# Mutations in a minibinder against an archaeal NUDIX protein

The target is a NUDIX domain-containing protein from Candidatus Aenigmatarchaeota archaeon.

Target sequence: MKIPRIVASVILKKENKILLVKEVLEDFNEHWIFPGGGVDFGETIFDAAKREVKEEIGLDIEIKEFLGFKEAIFPKYDYHTLIFFFMAEPLNNKIIKSDKILDARYFTKEEIKNLKLVQSAEWILEDVYKKGILG

Starting binder sequence: SELAERLEEVLEESGDDAEKMISRAAALFKADGSDEGAELLEALRDARRVLRGPKDVRAFLENIIEQLRAQ

A model of the two together, with the target as the first chain:
Amino acid sequence: MKIPRIVASVILKKENKILLVKEVLEDFNEHWIFPGGGVDFGETIFDAAKREVKEEIGLDIEIKEFLGFKEAIFPKYDYHTLIFFFMAEPLNNKIIKSDKILDARYFTKEEIKNLKLVQSAEWILEDVYKKGILG
Amino acid sequence: SELAERLEEVLEESGDDAEKMISRAAALFKADGSDEGAELLEALRDARRVLRGPKDVRAFLENIIEQLRAQ
């Protein structure tokens, strides 16, 4: 049975900066992405967001706002994913990258303009900017 | 198709190493240079966030092979 996959993605804000990560895998490490990942059966989407950030970069977070969702649908390849975006704040400051994360950094709005971003990150950042989350 | 054959070779050579399957499939799609290759690379990038272990990765890539051969 084919069902949509669900991703929780986190816009982690500290002061006027947001955190982005680069993956280790060479063909994906040119682009920055928000931390996050798949929702496991039996967990809430909020718990998935918290778990994924903790696993990837070692931070505990407090979710502050649901920002929206994006669908990635490629019927030709039987691919369907719902990506939910949350704004959150860190509860601790020490980043401890997993072996799947090449880099994890906080960026100002100005610095983000010079980054290569995955499409979903570009998409949600328009809403982030319109809402004044980064000033 | 030619891309389907090359992807099948990737799966054969990678065994049950999920990371190897993903990295070699990504390299193949990137090197393809076509709009289809670019779409597949983006689909793989999104999917890897939700794929759990080598069985899930293999099933995803085998489905891509099947769809490419249906063209």
């Amino acid at each position: 049975m084919k069902i949509p996959r669900i991703v929780a993605s986190v816009i982690l804000k500290k002061e006027n900066k947001i955190l982005l990560v680069k993956e280790v895998l060479e063909d994906f490490n040119e682009h920055w992405i928000f931390p996050g990942g798949g929702v496991d059966f039996g967990e809430t989407i909020f718990d998935a967001a918290k778990r994924e950030v903790k696993e990837e970069i070692g931070l505990d977070i407090e979710i502050k706002e649901f920002l929206g969702f994006k669908e990635a649908i490629f019927p030709k390849y039987d691919y369907h994913t719902l990506i939910f975006f949350f704004m959150a704040e860190p509860l601790n400051n020490k980043i401890i990258k997993s072996d799947k994360i090449l880099d994890a950094r906080y960026f100002t709005k100005e610095e983000i303009k010079n980054l290569k971003l995955v499409q979903s990150a570009e998409w949600i950042l328009e809403d982030v900017y319109k809402k004044g989350i980064l000033g | 198709s030619e891309l389907a054959e090359r992807l099948e070779e990737v799966l054969e050579e990678s065994g049950d190493d999920a990371e190897k399957m993903i990295s070699r499939a990504a390299a193949l799609f990137k090197a393809d240079g076509s709009d289809e290759g670019a779409e597949l690379l983006e689909a793989l990038r999104d999917a890897r966030r939700v794929l759990r272990g080598p069985k899930d990765v293999r099933a995803f890539l085998e489905n891509i092979i099947e769809q490419l051969r249906a063209q």

All structures and binding outcomes here are predictions, with no measurements behind them.

## K to S at position 55

Changing K to S at position 55, in binder helix 4, leaves predicted affinity about the same. Neither side chain makes a lasting contact with the target, which probably explains why the charge is dispensable. The starting design remains the parent, the best design so far and the basis for the next variant.

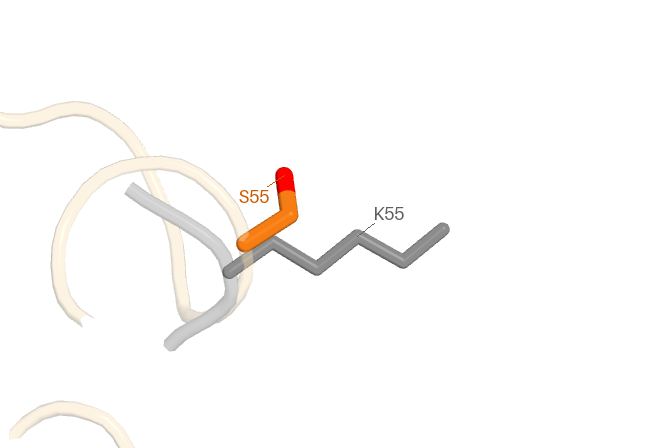
K (gray) to S (orange) at binder position 55, with no target residue (blue in the close-ups) near enough to be drawn. Here and below, any dashes link polar atoms that lie close in one sampled model; the text goes by what most predictions agree on, which may be fewer bonds.

## R to A at position 45

The mutation of R to A at position 45, in helix 3, is predicted to diminish binding and is dropped. The parent's arginine lies against target F28 and V118, whereas the variant cannot be placed reliably on the target. A methyl group may be too short to replace that support.

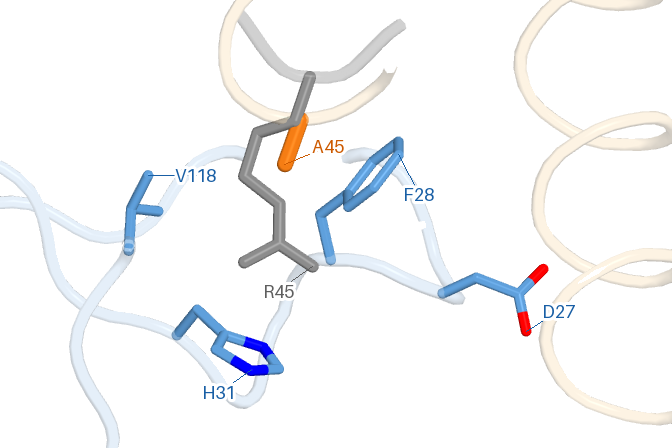
R to A at binder position 45, with target D27, F28, H31 and V118.

## R to Y at position 52

With R to Y at position 52, in a binder loop, predicted affinity falls, so the parent stands. Arginine hydrogen-bonds to the backbone of target G38 and forms a salt bridge with target D40, though it sits near the target's positive R51. The variant has no dependable bound arrangement, so a poor fit of the rigid ring is only a possible explanation.

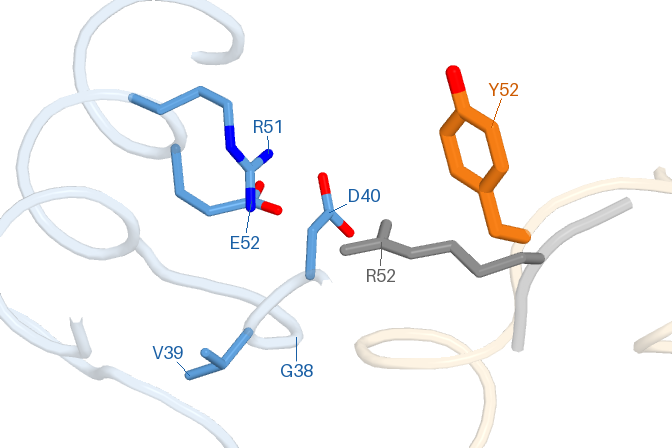
R to Y at binder position 52, with target G38, D40, R51 and E52.

## A to L at position 43

Changing A to L at position 43, in helix 3, is predicted to boost binding greatly. Alanine only grazes target F74 and Y79, while leucine nestles against both and reaches target Y77. Burial among these rings appears to outweigh the loss of a salt bridge from binder K30 to target E30 and of contact between binder V50 and target G38. This variant becomes the parent.

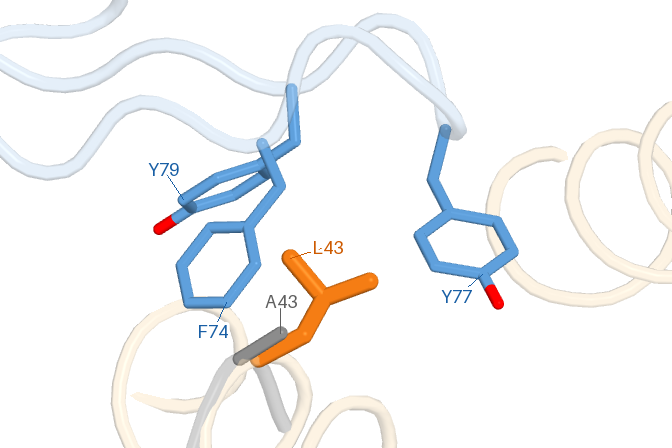
A to L at binder position 43, with target F74, Y77 and Y79.

## Q to K at position 67

After Q to K at position 67, in helix 4, predicted affinity rises. Lysine preserves the contact with target Y77 and replaces a hydrogen bond to target D78 with a salt bridge. The charge pair seems worth more than any repulsion from nearby target K2. The mutation is carried forward alongside binder L43.

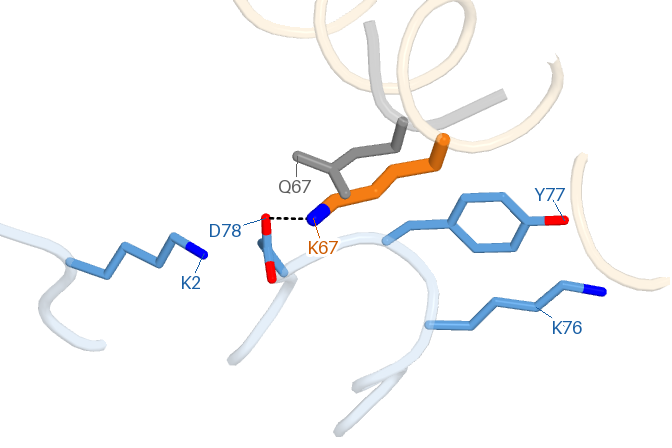
Q to K at binder position 67, with target K2, K76, Y77 and D78.

## K to E at position 30

The charge reversal K to E at position 30, in helix 2, lowers predicted affinity. Lysine rests against target D27 and forms a salt bridge with it, whereas glutamate sets one negative charge beside another. Repulsion is the likely cost, despite a new bridge between binder R49 and target E56. Lysine stays.

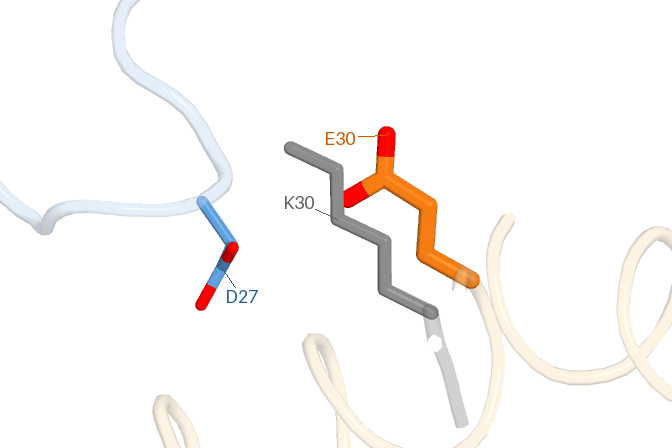
K to E at binder position 30, beside target D27.

## R to K at position 48

Changing R to K at position 48, in helix 3, makes little difference to predicted binding, and the parent is retained. Lysine keeps the salt bridge to target E23 and the contact with target F28 but no longer reaches target L25. A positive charge on a flexible chain appears sufficient.

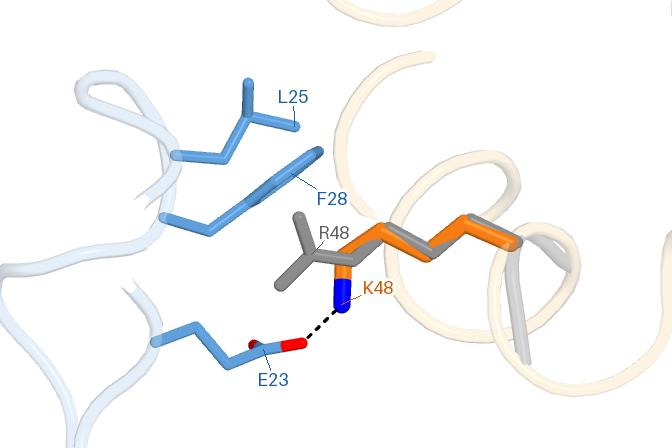
R to K at binder position 48, with target E23, L25 and F28.

## L to F at position 40

With L to F at position 40, in helix 3, predicted affinity falls sharply, and leucine is kept. Both side chains meet target Y77, but binder E36 loses its hydrogen bond to that tyrosine and binder A26 parts from target D27. New contacts form too, including binder E39 with target Y77. The ring may shift how the binder sits, although the contacts do not explain so large a drop.

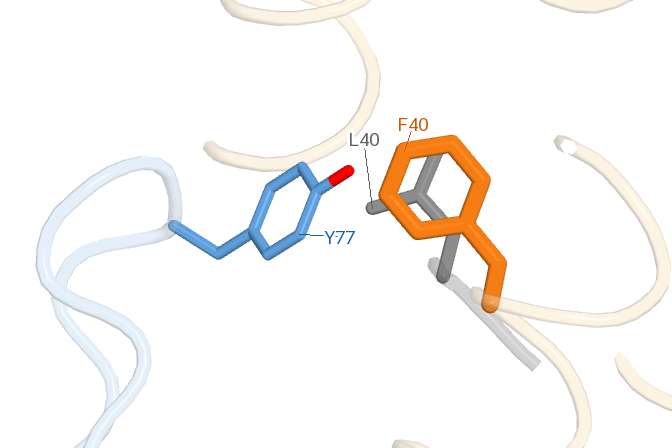
L to F at binder position 40, beside target Y77.

## E to M at position 42

The mutation of E to M at position 42, in helix 3, leaves predicted affinity level and is not adopted. Glutamate only brushes target F74 and Q119. Methionine settles against that phenylalanine, and binder R49 gains a salt bridge to target E56, so added contacts need not bring a predicted benefit.

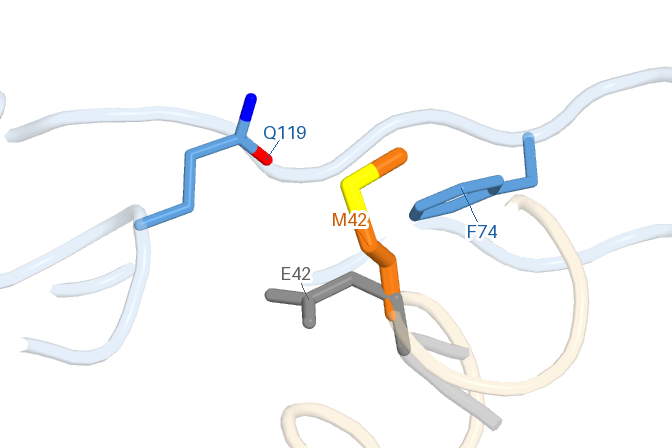
E to M at binder position 42, with target F74 and Q119.

## R to Q at position 52

Changing R to Q at position 52 has no clear effect on predicted binding. This loop residue trades its salt bridge to target D40 for a hydrogen bond and gives up target G38. It also stops presenting a positive charge to target R51, which may offset those losses. The parent is unchanged.

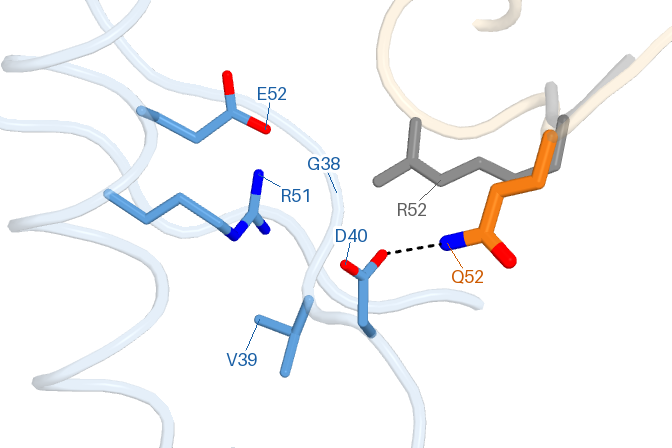
R to Q at binder position 52, with target G38, D40, R51 and E52.

## L to K at position 41

After L to K at position 41, in helix 3, predicted affinity holds steady, so leucine remains. Lysine still lies against target F28, presumably through its hydrocarbon stem, and adds packing and a backbone hydrogen bond at target D27. Losses elsewhere, including the hydrogen bond from binder D46 to target Y79, may cancel the gains.

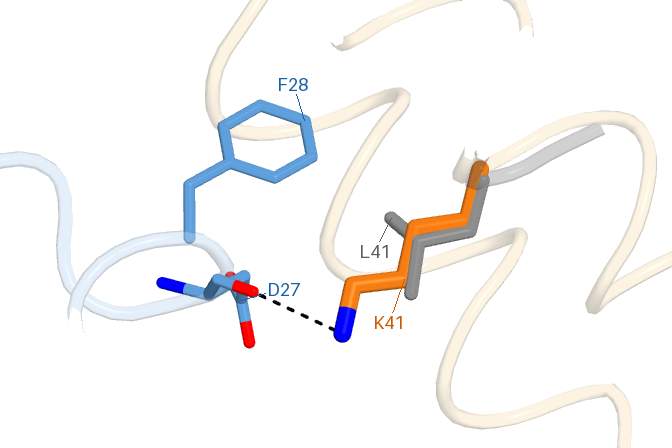
L to K at binder position 41, with target D27 and F28.

## I to F at position 64

The mutation of I to F at position 64, in helix 4, is predicted to diminish binding and is discarded. Either residue touches target Y77, but binder A26 loses target D27, and binder D46 loses its backbone hydrogen bond to target Y79. As at binder position 40, a larger side chain against this tyrosine may displace other parts of the interface.

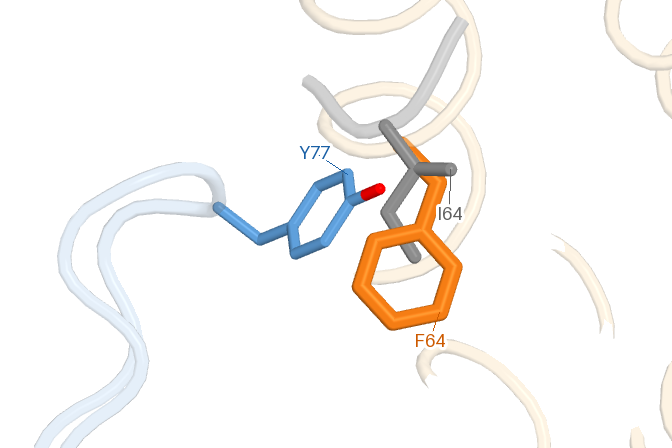
I to F at binder position 64, beside target Y77.

## R to N at position 52

With R to N at position 52, predicted affinity is essentially unchanged, and the parent stands. Asparagine keeps no persistent target contact, giving up the loop's links to target G38 and D40. Since glutamine is also tolerated, tyrosine's penalty more likely reflects its bulk or shape than the absence of arginine, though it was tried in an earlier parent.

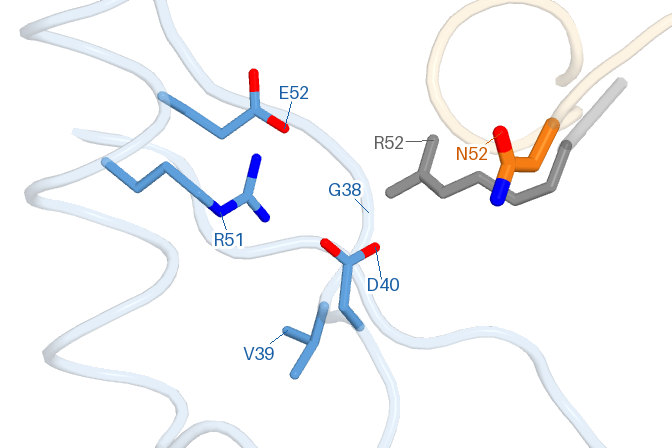
R to N at binder position 52, with target G38, D40, R51 and E52.

## F to V at position 60

Changing F to V at position 60, in helix 4, reduces predicted affinity. Phenylalanine leans on target Y79, which valine fails to reach, and the backbone hydrogen bonds from binder D46 to target Y79 and binder V50 to target R5 disappear. New contacts between binder helix 2 and target L25 suggest a shift that does not compensate. Phenylalanine stays.

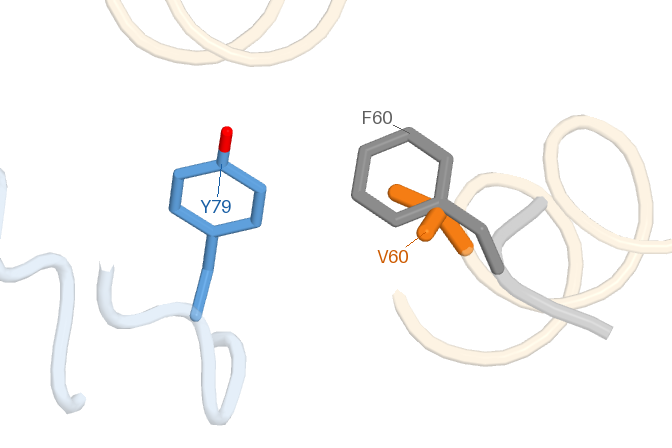
F to V at binder position 60, beside target Y79.

## N to R at position 63

After N to R at position 63, in helix 4, predicted affinity falls, and the variant is set aside. Asparagine's hydrogen bond to the backbone of target Y77 gives way to a salt bridge with target D78. Binder K67 already pairs with that aspartate, so another positive partner may be worth less than the backbone bond.

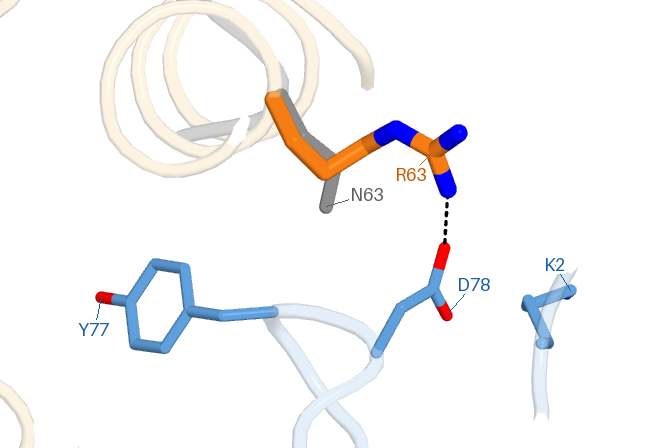
N to R at binder position 63, with target K2, Y77 and D78.

## E to D at position 36

Shortening E to D at position 36, in helix 3, is predicted to be roughly neutral. The salt bridge to target K76 survives, while the hydrogen bond to target Y77 is lost. New contacts, binder K30 with target E30 and binder L68 with target Y77, may make up the difference. The parent keeps glutamate.

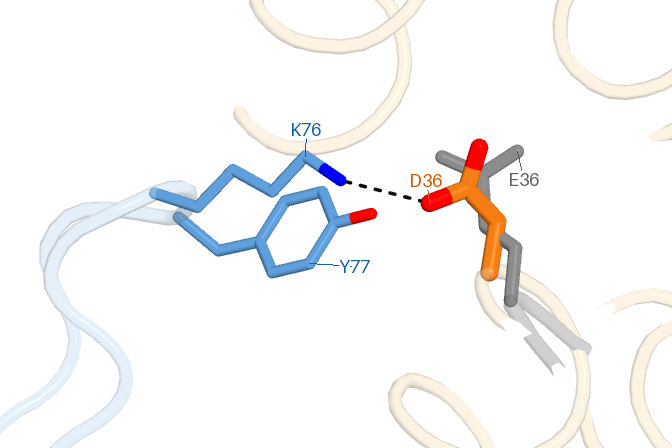
E to D at binder position 36, with target K76 and Y77.

## D to F at position 46

The mutation of D to F at position 46, in helix 3, is predicted to boost binding. Aspartate touches target Y79 and hydrogen-bonds to it and to target T81. Phenylalanine gives up the side-chain hydrogen bonds, keeps the backbone one to target Y79, and fits among target A72, F74, Y79, I83, Q119 and W123.

This largely nonpolar pocket probably suits a ring better than a carboxylate, which is costly to remove from water. Although binder F60 loses contact with target Y79, the variant becomes the parent.

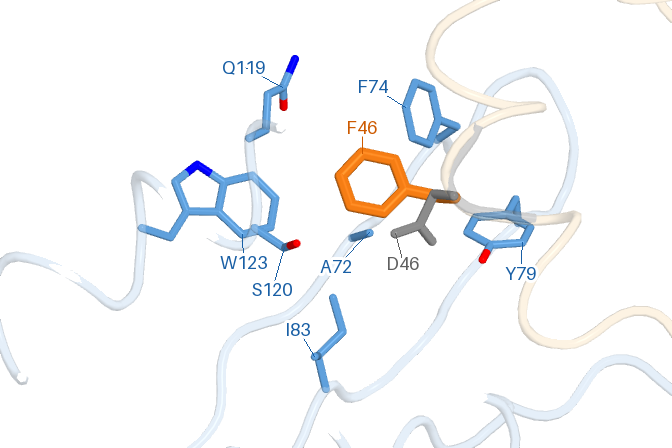
D to F at binder position 46, with target A72, F74, Y79, I83, Q119 and W123.

## L to W at position 44

With L to W at position 44, in helix 3, predicted affinity drops steeply. Leucine sits against target F28, yet the larger tryptophan scarcely meets it. Binder L41 also loses that ring, binder K30 its packing against target D27, and binder E19 its salt bridge to target K100. The indole seems too bulky to let these surfaces close, and leucine is retained.

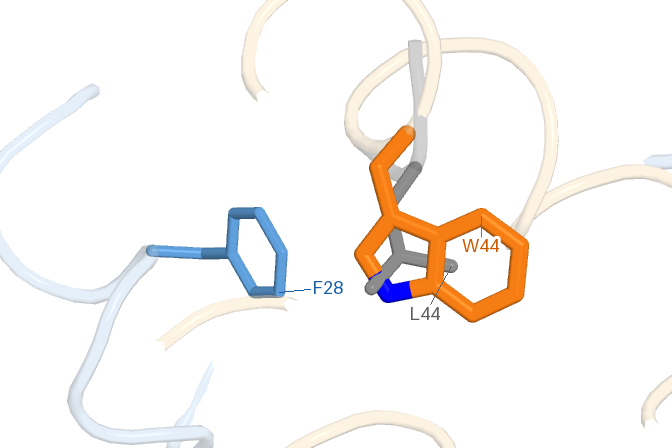
L to W at binder position 44, beside target F28.

## R to K at position 48, with binder F46 present

Repeating R to K at position 48 in the current parent again leaves predicted affinity about where it was. Both residues pair with target E23 and touch target F28. The salt bridge from binder E19 to target K100 disappears without evident cost, suggesting that it contributes little. The mutation is not kept.

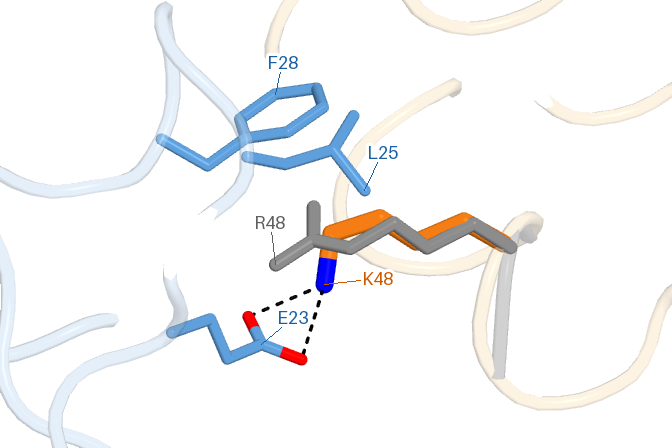
R to K at binder position 48, shown with target E23, L25 and F28.

## The resulting design

The best design combines A to L at position 43, D to F at position 46 and Q to K at position 67. Its predicted binding is far stronger than that of the starting design, and its interface is modelled with confidence.

Final binder sequence: SELAERLEEVLEESGDDAEKMISRAAALFKADGSDEGAELLELLRFARRVLRGPKDVRAFLENIIEKLRAQ

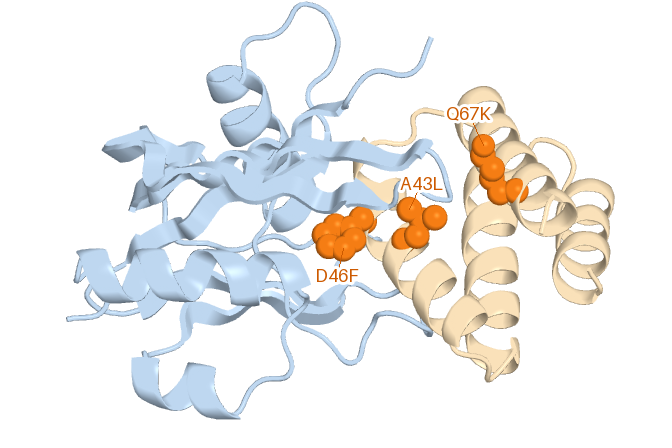
The final complex, with the target pale blue, the binder pale orange and the side chains that differ from the start as orange spheres.

## What this target wants from a binder

The predictions favor hydrophobic side chains where binder helix 3 seems to have room to fill: leucine at position 43 against target F74, Y77 and Y79, and phenylalanine at position 46 reaching toward target I83 and W123. They favor keeping leucine at binder positions 40 and 44 and isoleucine at 64, where larger aromatic residues fare worse. Trimming binder R45 to alanine or F60 to valine is also disfavored in the parents tested.

Among polar contacts, the predictions favor lysines at binder positions 30 and 67, facing target D27 and D78, and asparagine at 63, bonded to the target backbone. An acid at binder position 30 and arginine at 63 are best avoided. Binder position 48 accepts either arginine or lysine, 36 either acid, and 52 arginine or an amide, though tyrosine is disfavored there. Throughout, a side chain's fit to its surroundings appears to matter more for predicted affinity than simply adding contacts.